The target is peptidyl-prolyl cis-trans isomerase.

Target sequence: MTVVTTESGLKYEDLTEGSGAEARAGQTVSVHYTGWLTDGQKFDSSKDRNDPFAFVLGGGMVIKGWDEGVQGMKVGGVRRLTIPPQLGYGARGAGGVIPPNATLVFEVELLDV

Starting antibody Fv, with heavy (HC) and light (LC) chains each numbered sequentially: VH: QVQLQESGPGLVKPSETLSLTCTVSGFLISFQQWHWVRQAPGKGLEWLGVIGAFGNTYYNTPFTSRLTISVDTSKNQFSLKLSSVTAADTAVYYCARLSSSSDHHWGQGTLVTVSS VL: EIVLTQSPDFQSVTPKEKVTITCRASQSVSKHLHWYQQKPDQSPKLLIKHATTLLSGIPSRFSGSGSGTDFTLTINSLEAEDAATYYCQQDRYLPITFGQGTKLEIK

Co-folded model of the target and the binder:
Amino acid sequence: MTVVTTESGLKYEDLTEGSGAEARAGQTVSVHYTGWLTDGQKFDSSKDRNDPFAFVLGGGMVIKGWDEGVQGMKVGGVRRLTIPPQLGYGARGAGGVIPPNATLVFEVELLDV
Amino acid sequence: QVQLQESGPGLVKPSETLSLTCTVSGFLISFQQWHWVRQAPGKGLEWLGVIGAFGNTYYNTPFTSRLTISVDTSKNQFSLKLSSVTAADTAVYYCARLSSSSDHHWGQGTLVTVSS
Amino acid sequence: EIVLTQSPDFQSVTPKEKVTITCRASQSVSKHLHWYQQKPDQSPKLLIKHATTLLSGIPSRFSGSGSGTDFTLTINSLEAEDAATYYCQQDRYLPITFGQGTKLEIK
């Protein structure tokens, strides 16, 4: 699968192509995800909790890299997002978990729209 | 098993700051959305606000000038501060995880009375 | 802000009867409407998510229907334990809002 780099600097790669409905801004979507730092350290996973995460896509309640990167996924798909700091937590990081200026890697599975 | 438990003073004087902590056990609170809801005696449920997975907050309109919600990942806790309280802020306060794609989790609630 | 208006505010009901509670949203919330039960001195308990999906462990006499602006919670054969206050809640838009509540009592 081909890595796409968008104008914002987001990188994404479809690891599994979904066959269901397409995720669009303004919809509530449900995902499973796992997130890592670039050194391979996992910092979170909804799968570890068996608890899908739901959010309004494009609504500003998740990092910008997610609001951009989940759009266009189809249900059943798995997408890897490589999120530069400006689309993630920036220079501030997320205390105790995400260091300043971190690039984040996520695998996001779209479960429902 | 996921559990949420509110803690803090049950009595707060008028004009002071109401401060509550929600302790989460059974999973890590990082990267989740955490809510505060209250219910005045004999009244309905009133949503106060949320702290999102990335630290962004959204407060219900009546509370935008008085409410602060924060998270402490090292203690697996999130908290509420409501400044300049009056008797109208007397309520049971609930912390909650409200996800449309999974079960919802509520704390047991803690009554906070605002009285001199 | 989305206003949720429940009907009725209060109902006294004979056991075994069918009960219908409605929730009307001021604008479409699609399927993002949930039903809670709250008994005195307890936290709210989720019964139905996404208008129609019954949560595990909730008796099958409870059901939900609707989409968009008009939603219904139905209890097909009321039991004494169902005496409680019922709330609808939407989370399609922030702020999250609740209906004003419907109190059910048993005759």

All structures and binding changes described here are computational predictions, not experimental observations.

The first mutant is HC R97Y. In the starting design, our first parent sequence, this CDR-H3 arginine forms a salt bridge with target Asp51. The prediction is essentially no change in binding, so the parent sequence stays. Tyrosine only grazes target Asp51 and Phe53, but HC Ala53 gains contacts with target Met61 and Val62, which may offset the loss.

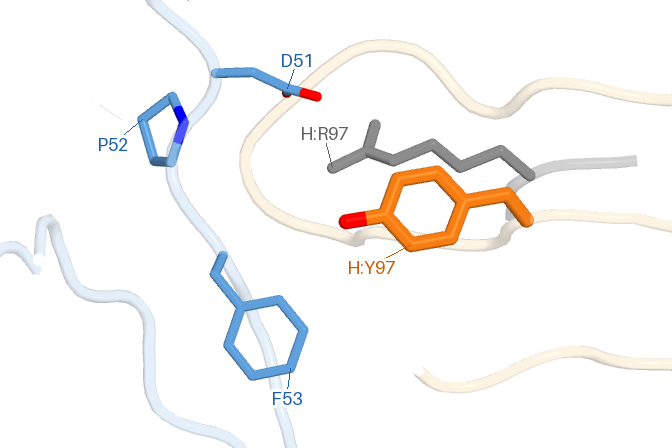
HC R97Y beside target Asp51 and Phe53, with the old side chain gray, the new one orange and target residues blue. In every panel, a dashed line is a polar contact in that particular model; the text follows the consensus of the predictions, so the two can differ.

HC N56A/S101F replaces two hydrogen-bonding residues: Asn56 bonds to the target Gly60 backbone, and Ser101 to target Ser30 and the Pro52 backbone. The model says the interface stays about as strong, and neither mutation is kept. Alanine rests against target Gly60, and phenylalanine against Ser30, Pro52 and Ala54, so packing may substitute for the polar bonds.

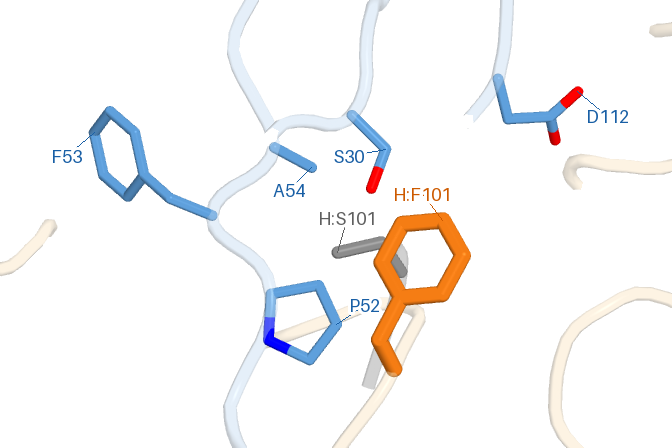
HC S101F with target Ser30, Pro52 and Ala54.

HC S101T with LC K31A changes the same serine and a lysine that pairs with target Asp112. The complex is expected to be about as stable, and the parent sequence stands. Threonine touches target Pro52 and the salt bridge disappears. New hydrogen bonds elsewhere, to the backbone of target Ala54 and Thr28, may compensate.

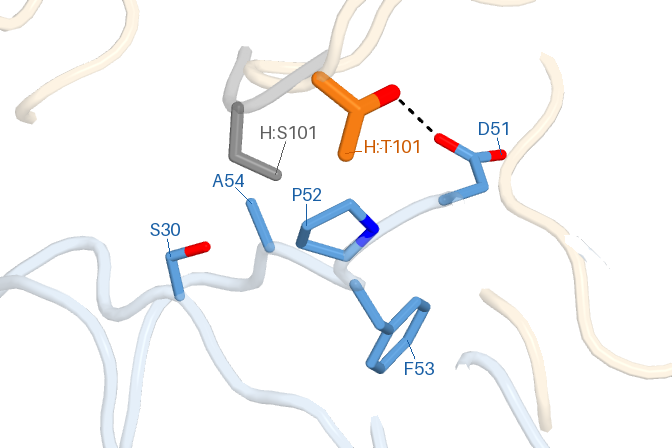
HC S101T with target Ser30 and Pro52.

In HC F54N/S99N, the outgoing CDR-H2 phenylalanine lies against target Val62, Ile63 and Tyr89, while the CDR-H3 serine just brushes Pro52. With these mutations, the parent sequence is predicted to be far outperformed, and the mutant replaces it. HC Asn54 hydrogen-bonds to the backbone of target Gly60, Met61 and Val62, and HC Asn99 to that of Pro52 and Ala54. An amide both donates and accepts hydrogen bonds, which probably suits exposed backbone, though we cannot divide the credit between the two.

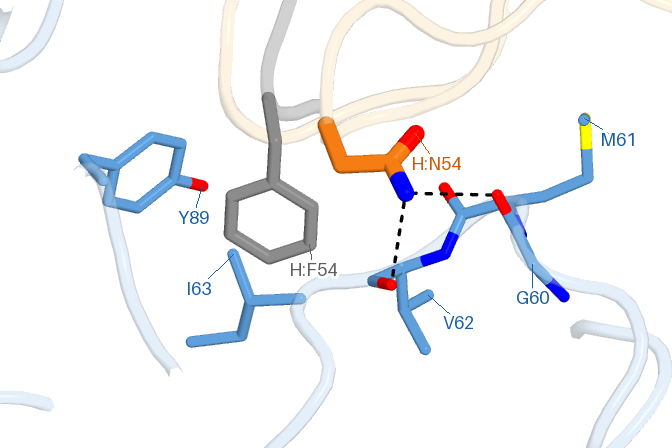
HC F54N with target Gly60 to Ile63 and Tyr89.

HC N54S with LC Y93F/L94D alters that loop-binding asparagine and two CDR-L3 residues lightly touching target Gly26 and Met61. The computed result is a regression, so the mutant is dropped. LC Phe93 remains peripheral and LC Asp94 meets target Val56. Serine seems too short to maintain the backbone bonds, although a charge beside valine could also cost something.

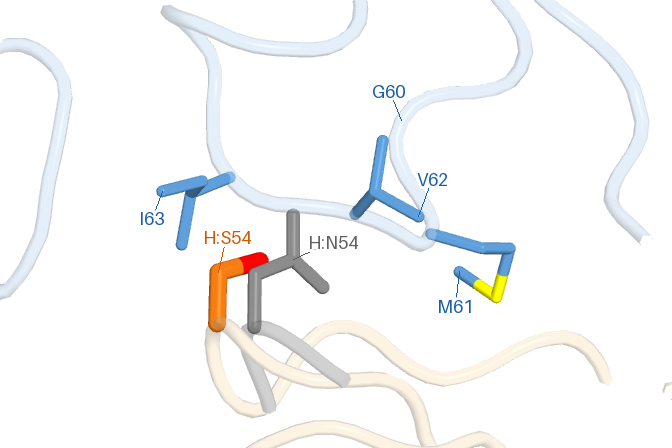
HC N54S with target Gly60 to Ile63.

HC F27W/N54D changes the same asparagine and a CDR-H1 phenylalanine resting on target Arg49. The model says the interface weakens greatly, and the parent sequence stays. Tryptophan reaches target Arg49 and Asp51, while aspartate loses the loop hydrogen bonds. Its side chain cannot donate to backbone carbonyls, but the bulkier tryptophan may also be responsible.

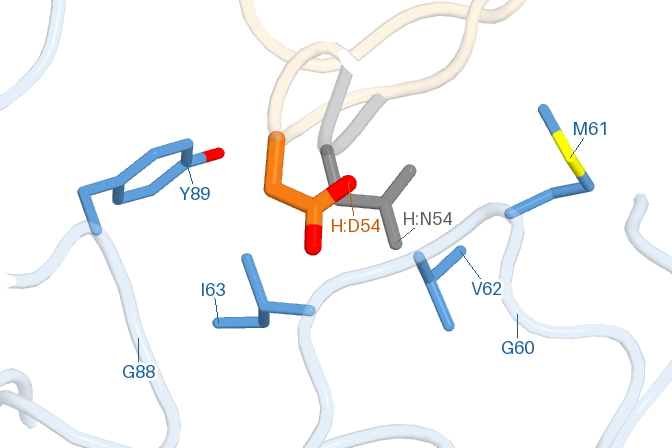
HC N54D with target Gly60, Val62, Ile63 and Tyr89.

LC I96F enlarges a CDR-L3 residue that has no stable target contact. It is expected to strengthen the complex, and it is carried forward. The ring only skims target Val56, so direct contacts do not readily explain the gain.

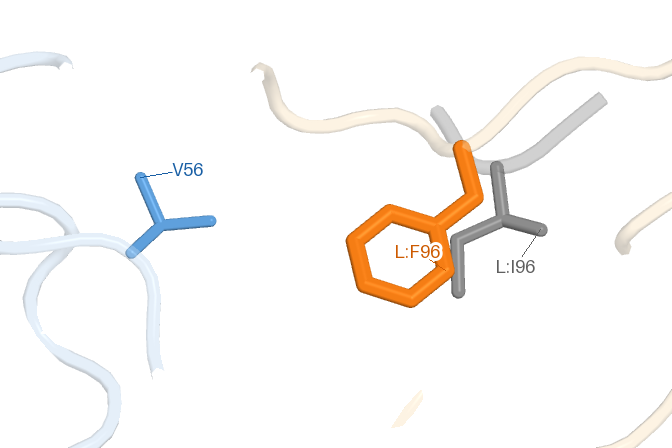
LC I96F with target Val56.

HC A53I/N54L replaces an alanine whose backbone bonds to target Met61, and the asparagine bonded to Gly60 and Val62. Against this mutant, the parent sequence remains by far the better predicted binder. Isoleucine keeps the backbone bond and meets target Val62 and Tyr89, while leucine contacts Ile63 and Tyr89. Hydrophobic bulk here appears a poor exchange for a compact, polar fit.

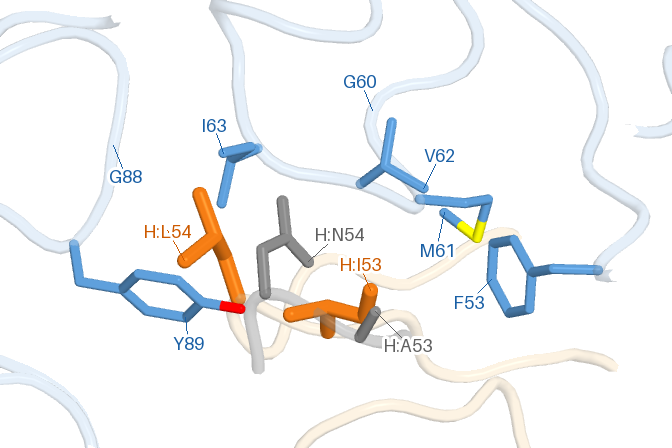
HC A53I/N54L with target Gly60 to Ile63 and Tyr89.

HC A53T/S101A changes that alanine again, along with the serine that bonds to target Ser30 and touches Pro52 and Phe53. The prediction is an improvement, and both mutations join the parent sequence. Threonine adds a second hydrogen bond to the target Met61 backbone and contacts Phe53, while alanine fits against Pro52, Phe53 and Ala54. Either small side chain could supply the gain.

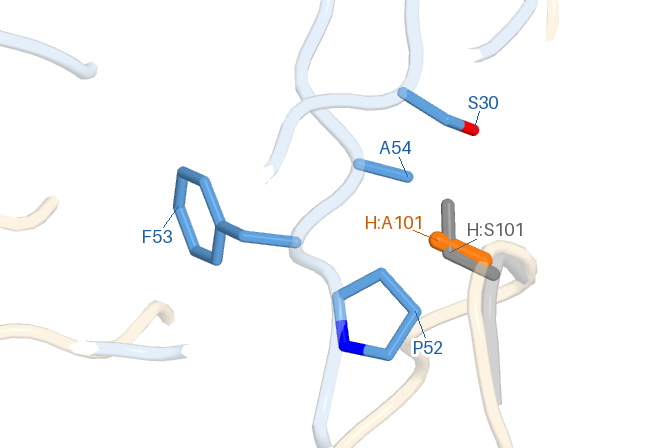
HC S101A with target Ser30 and Pro52 to Ala54.

HC T53L with LC R92K replaces this doubly bonded threonine and an arginine whose backbone bonds to target Thr28. The model says the interface weakens, so neither is kept. Lysine preserves the Thr28 contact. Leucine reaches target Val62 but gives up Phe53 and the extra Met61 bond, suggesting that the threonine hydroxyl is useful.

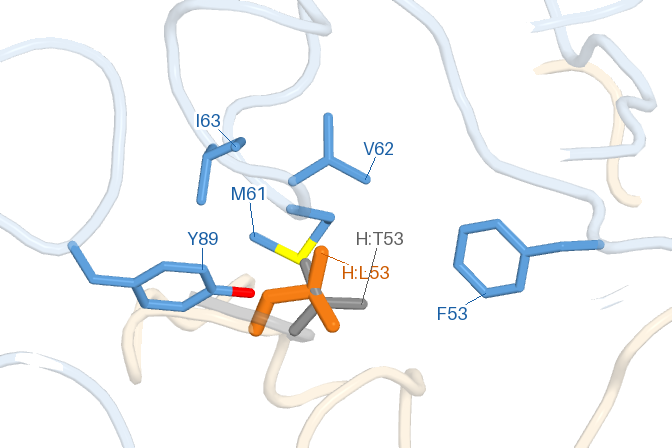
HC T53L with target Phe53, Met61 and Val62.

HC N54D with LC R92Q revisits the residues bonded to the target Gly60 loop and Thr28. Binding is expected to be about unchanged, and the parent sequence stands. Aspartate retains only packing against target Ile63, while glutamine adds a bond to the Thr28 backbone. That bond may compensate, or this parent sequence may tolerate aspartate better. Either way, we cannot blame the earlier HC F27W/N54D result on aspartate alone.

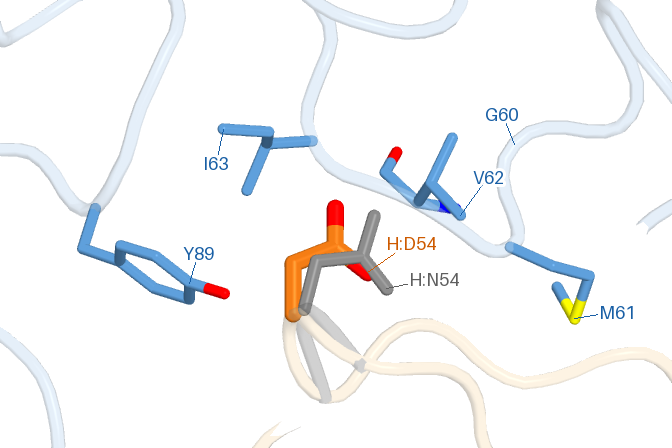
HC N54D with target Gly60 to Ile63.

HC Q33L with LC F96I replaces a glutamine that touches target Phe53 and bonds to the Ala54 backbone, and removes the ring near Val56. The mutant is predicted to match the parent sequence and is not adopted. Leucine lies against target Phe53 and Phe55, while isoleucine makes no lasting contact. Since LC Phe96 helped on its own, the new packing may be offsetting its removal.

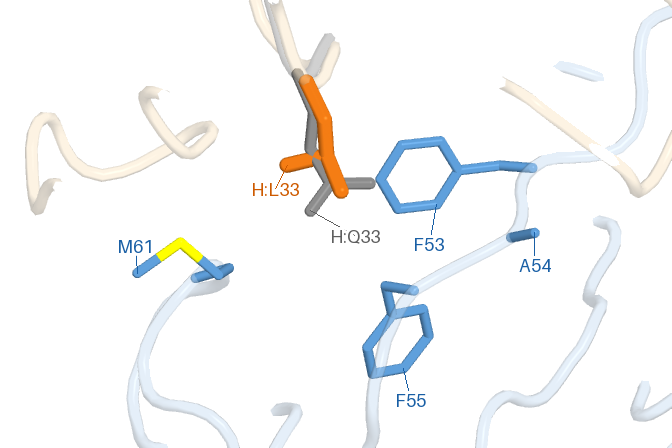
HC Q33L with target Phe53, Ala54 and Phe55.

HC F27L/N99I changes the ring on target Arg49 and the asparagine bonded to the Pro52 and Ala54 backbone. Computed binding regresses, and the mutant is set aside. Leucine still meets target Arg49, and isoleucine contacts Thr28, Ala54 and Phe55. The lost hydrogen bonds are a likely cause, though neither mutation is tested alone.

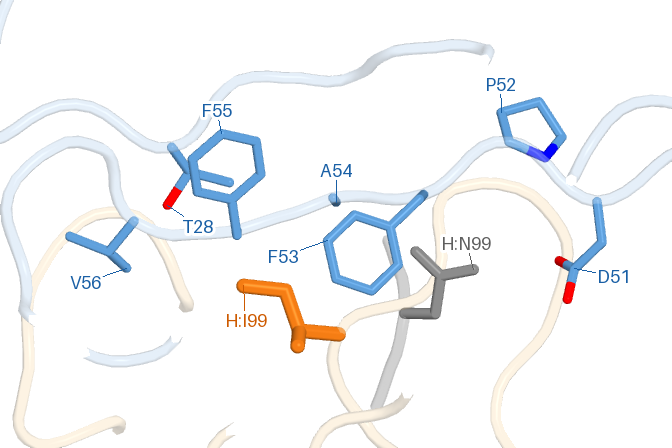
HC N99I with target Thr28, Pro52, Ala54 and Phe55.

HC V50Y/N99Y/S100G replaces that asparagine, a valine grazing target Met61, and a serine grazing Thr28 and Ala54. The model says the interface weakens sharply, so the parent sequence stays. HC Tyr50 contacts target Met61, HC Tyr99 touches Ala54 without the backbone bonds, and glycine hardly reaches the target. Lost bonds, added bulk and a looser CDR-H3 could all contribute.

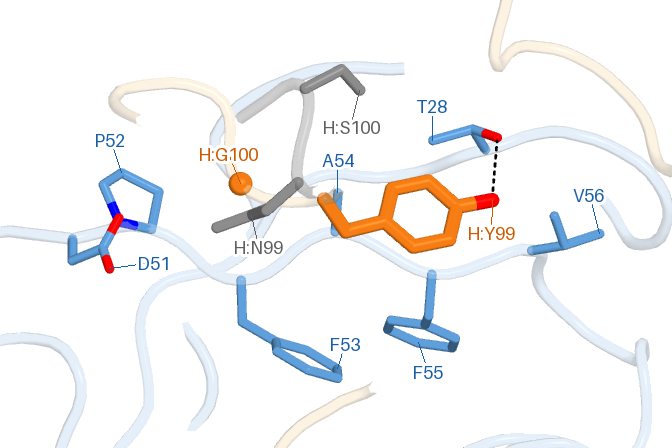
HC N99Y/S100G with target Thr28, Pro52 and Ala54.

Consider HC L28S/S102G with LC Y93F. The leucine has no stable target contact, the serine bonds to target Asp51 and touches Pro52, and the tyrosine brushes Gly26. The prediction is an improvement, and all three are carried forward. The new residues make little contact themselves, but HC Asn99 and the HC Asp103 backbone now bond to target Asp51. Glycine may let CDR-H3 settle differently, even though this brings the two aspartates close.

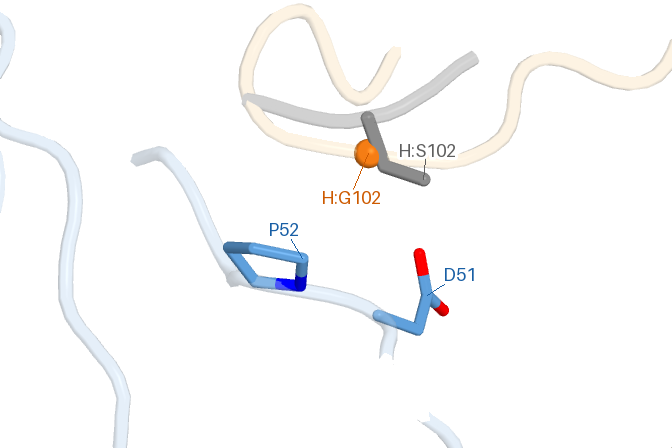
HC S102G with target Asp51 and Pro52.

HC N99D/G102K with LC F96W changes the asparagine now bonded to target Asp51, Pro52 and Ala54, the nearby glycine, and the ring skimming Val56. The complex is expected to be much weaker, and the mutant is dropped. Of those three bonds, aspartate keeps only the one to Ala54. Lysine contacts target Asp51 and bonds to the Pro52 backbone, while tryptophan remains marginal. Another negative charge near target Asp51 is a plausible liability.

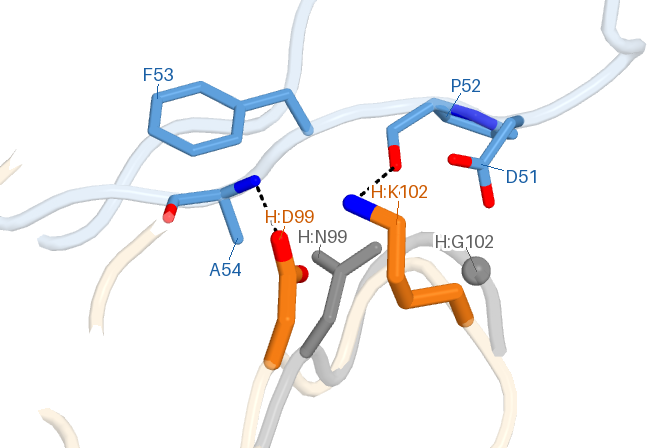
HC N99D/G102K with target Asp51 to Ala54.

HC F31A/Y58F/R97D changes a ring nestled among target Phe43, Asp44, Tyr89, Val97 and Ile98, a tyrosine on Met61, and the arginine paired with Asp51. The parent sequence is predicted to remain much the better binder. HC Phe58 preserves its contact, but alanine cannot fill the hydrophobic site and aspartate loses the salt bridge. Because HC R97Y was tolerated, the missing ring or repulsion from target Asp51 seems a likelier cause than the lost bridge alone.

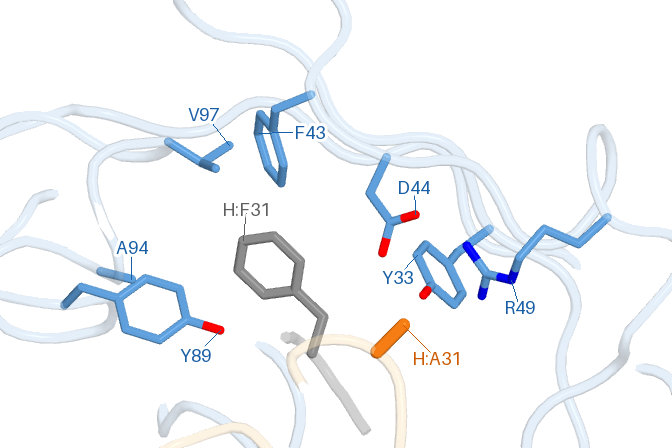
HC F31A with target Phe43, Asp44, Tyr89 and Val97.

The best design overall carries HC L28S/A53T/F54N/S99N/S101A/S102G and LC Y93F/I96F. It is predicted to bind far better than the start, with a confidently modelled interface.

Final sequence: VH: QVQLQESGPGLVKPSETLSLTCTVSGFSISFQQWHWVRQAPGKGLEWLGVIGTNGNTYYNTPFTSRLTISVDTSKNQFSLKLSSVTAADTAVYYCARLNSAGDHHWGQGTLVTVSS VL: EIVLTQSPDFQSVTPKEKVTITCRASQSVSKHLHWYQQKPDQSPKLLIKHATTLLSGIPSRFSGSGSGTDFTLTINSLEAEDAATYYCQQDRFLPFTFGQGTKLEIK

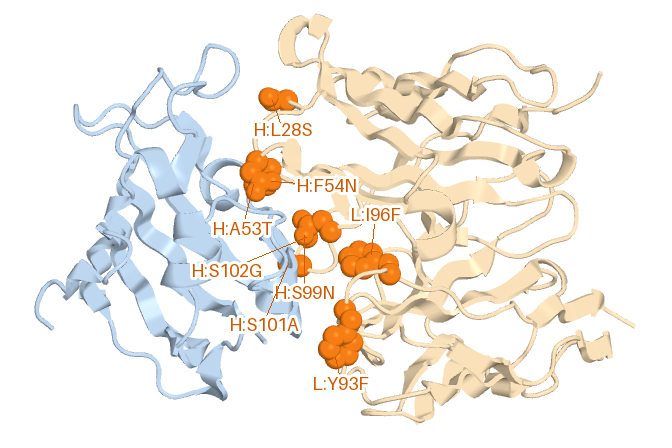
The final complex, with the target pale blue, the binder pale orange and side chains that differ from the start as orange spheres.

For this target, the predictions favor compact polar side chains that bond to exposed backbone: HC Thr53 and Asn54 at the target loop from Gly60 to Ile63, and HC Asn99 along target Asp51 to Ala54. They also favor small residues at HC 101 and 102, phenylalanine at LC 96, and keeping HC Phe31 in its largely hydrophobic site. Most of these preferences are inferred from combined mutations; only the gain from LC Phe96 is isolated.

The salt bridges from HC Arg97 and LC Lys31 appear more negotiable. The predictions argue against large hydrophobic residues at HC 53, 54 and 99, and suggest caution with acidic residues at HC 97 and 99, near target Asp51.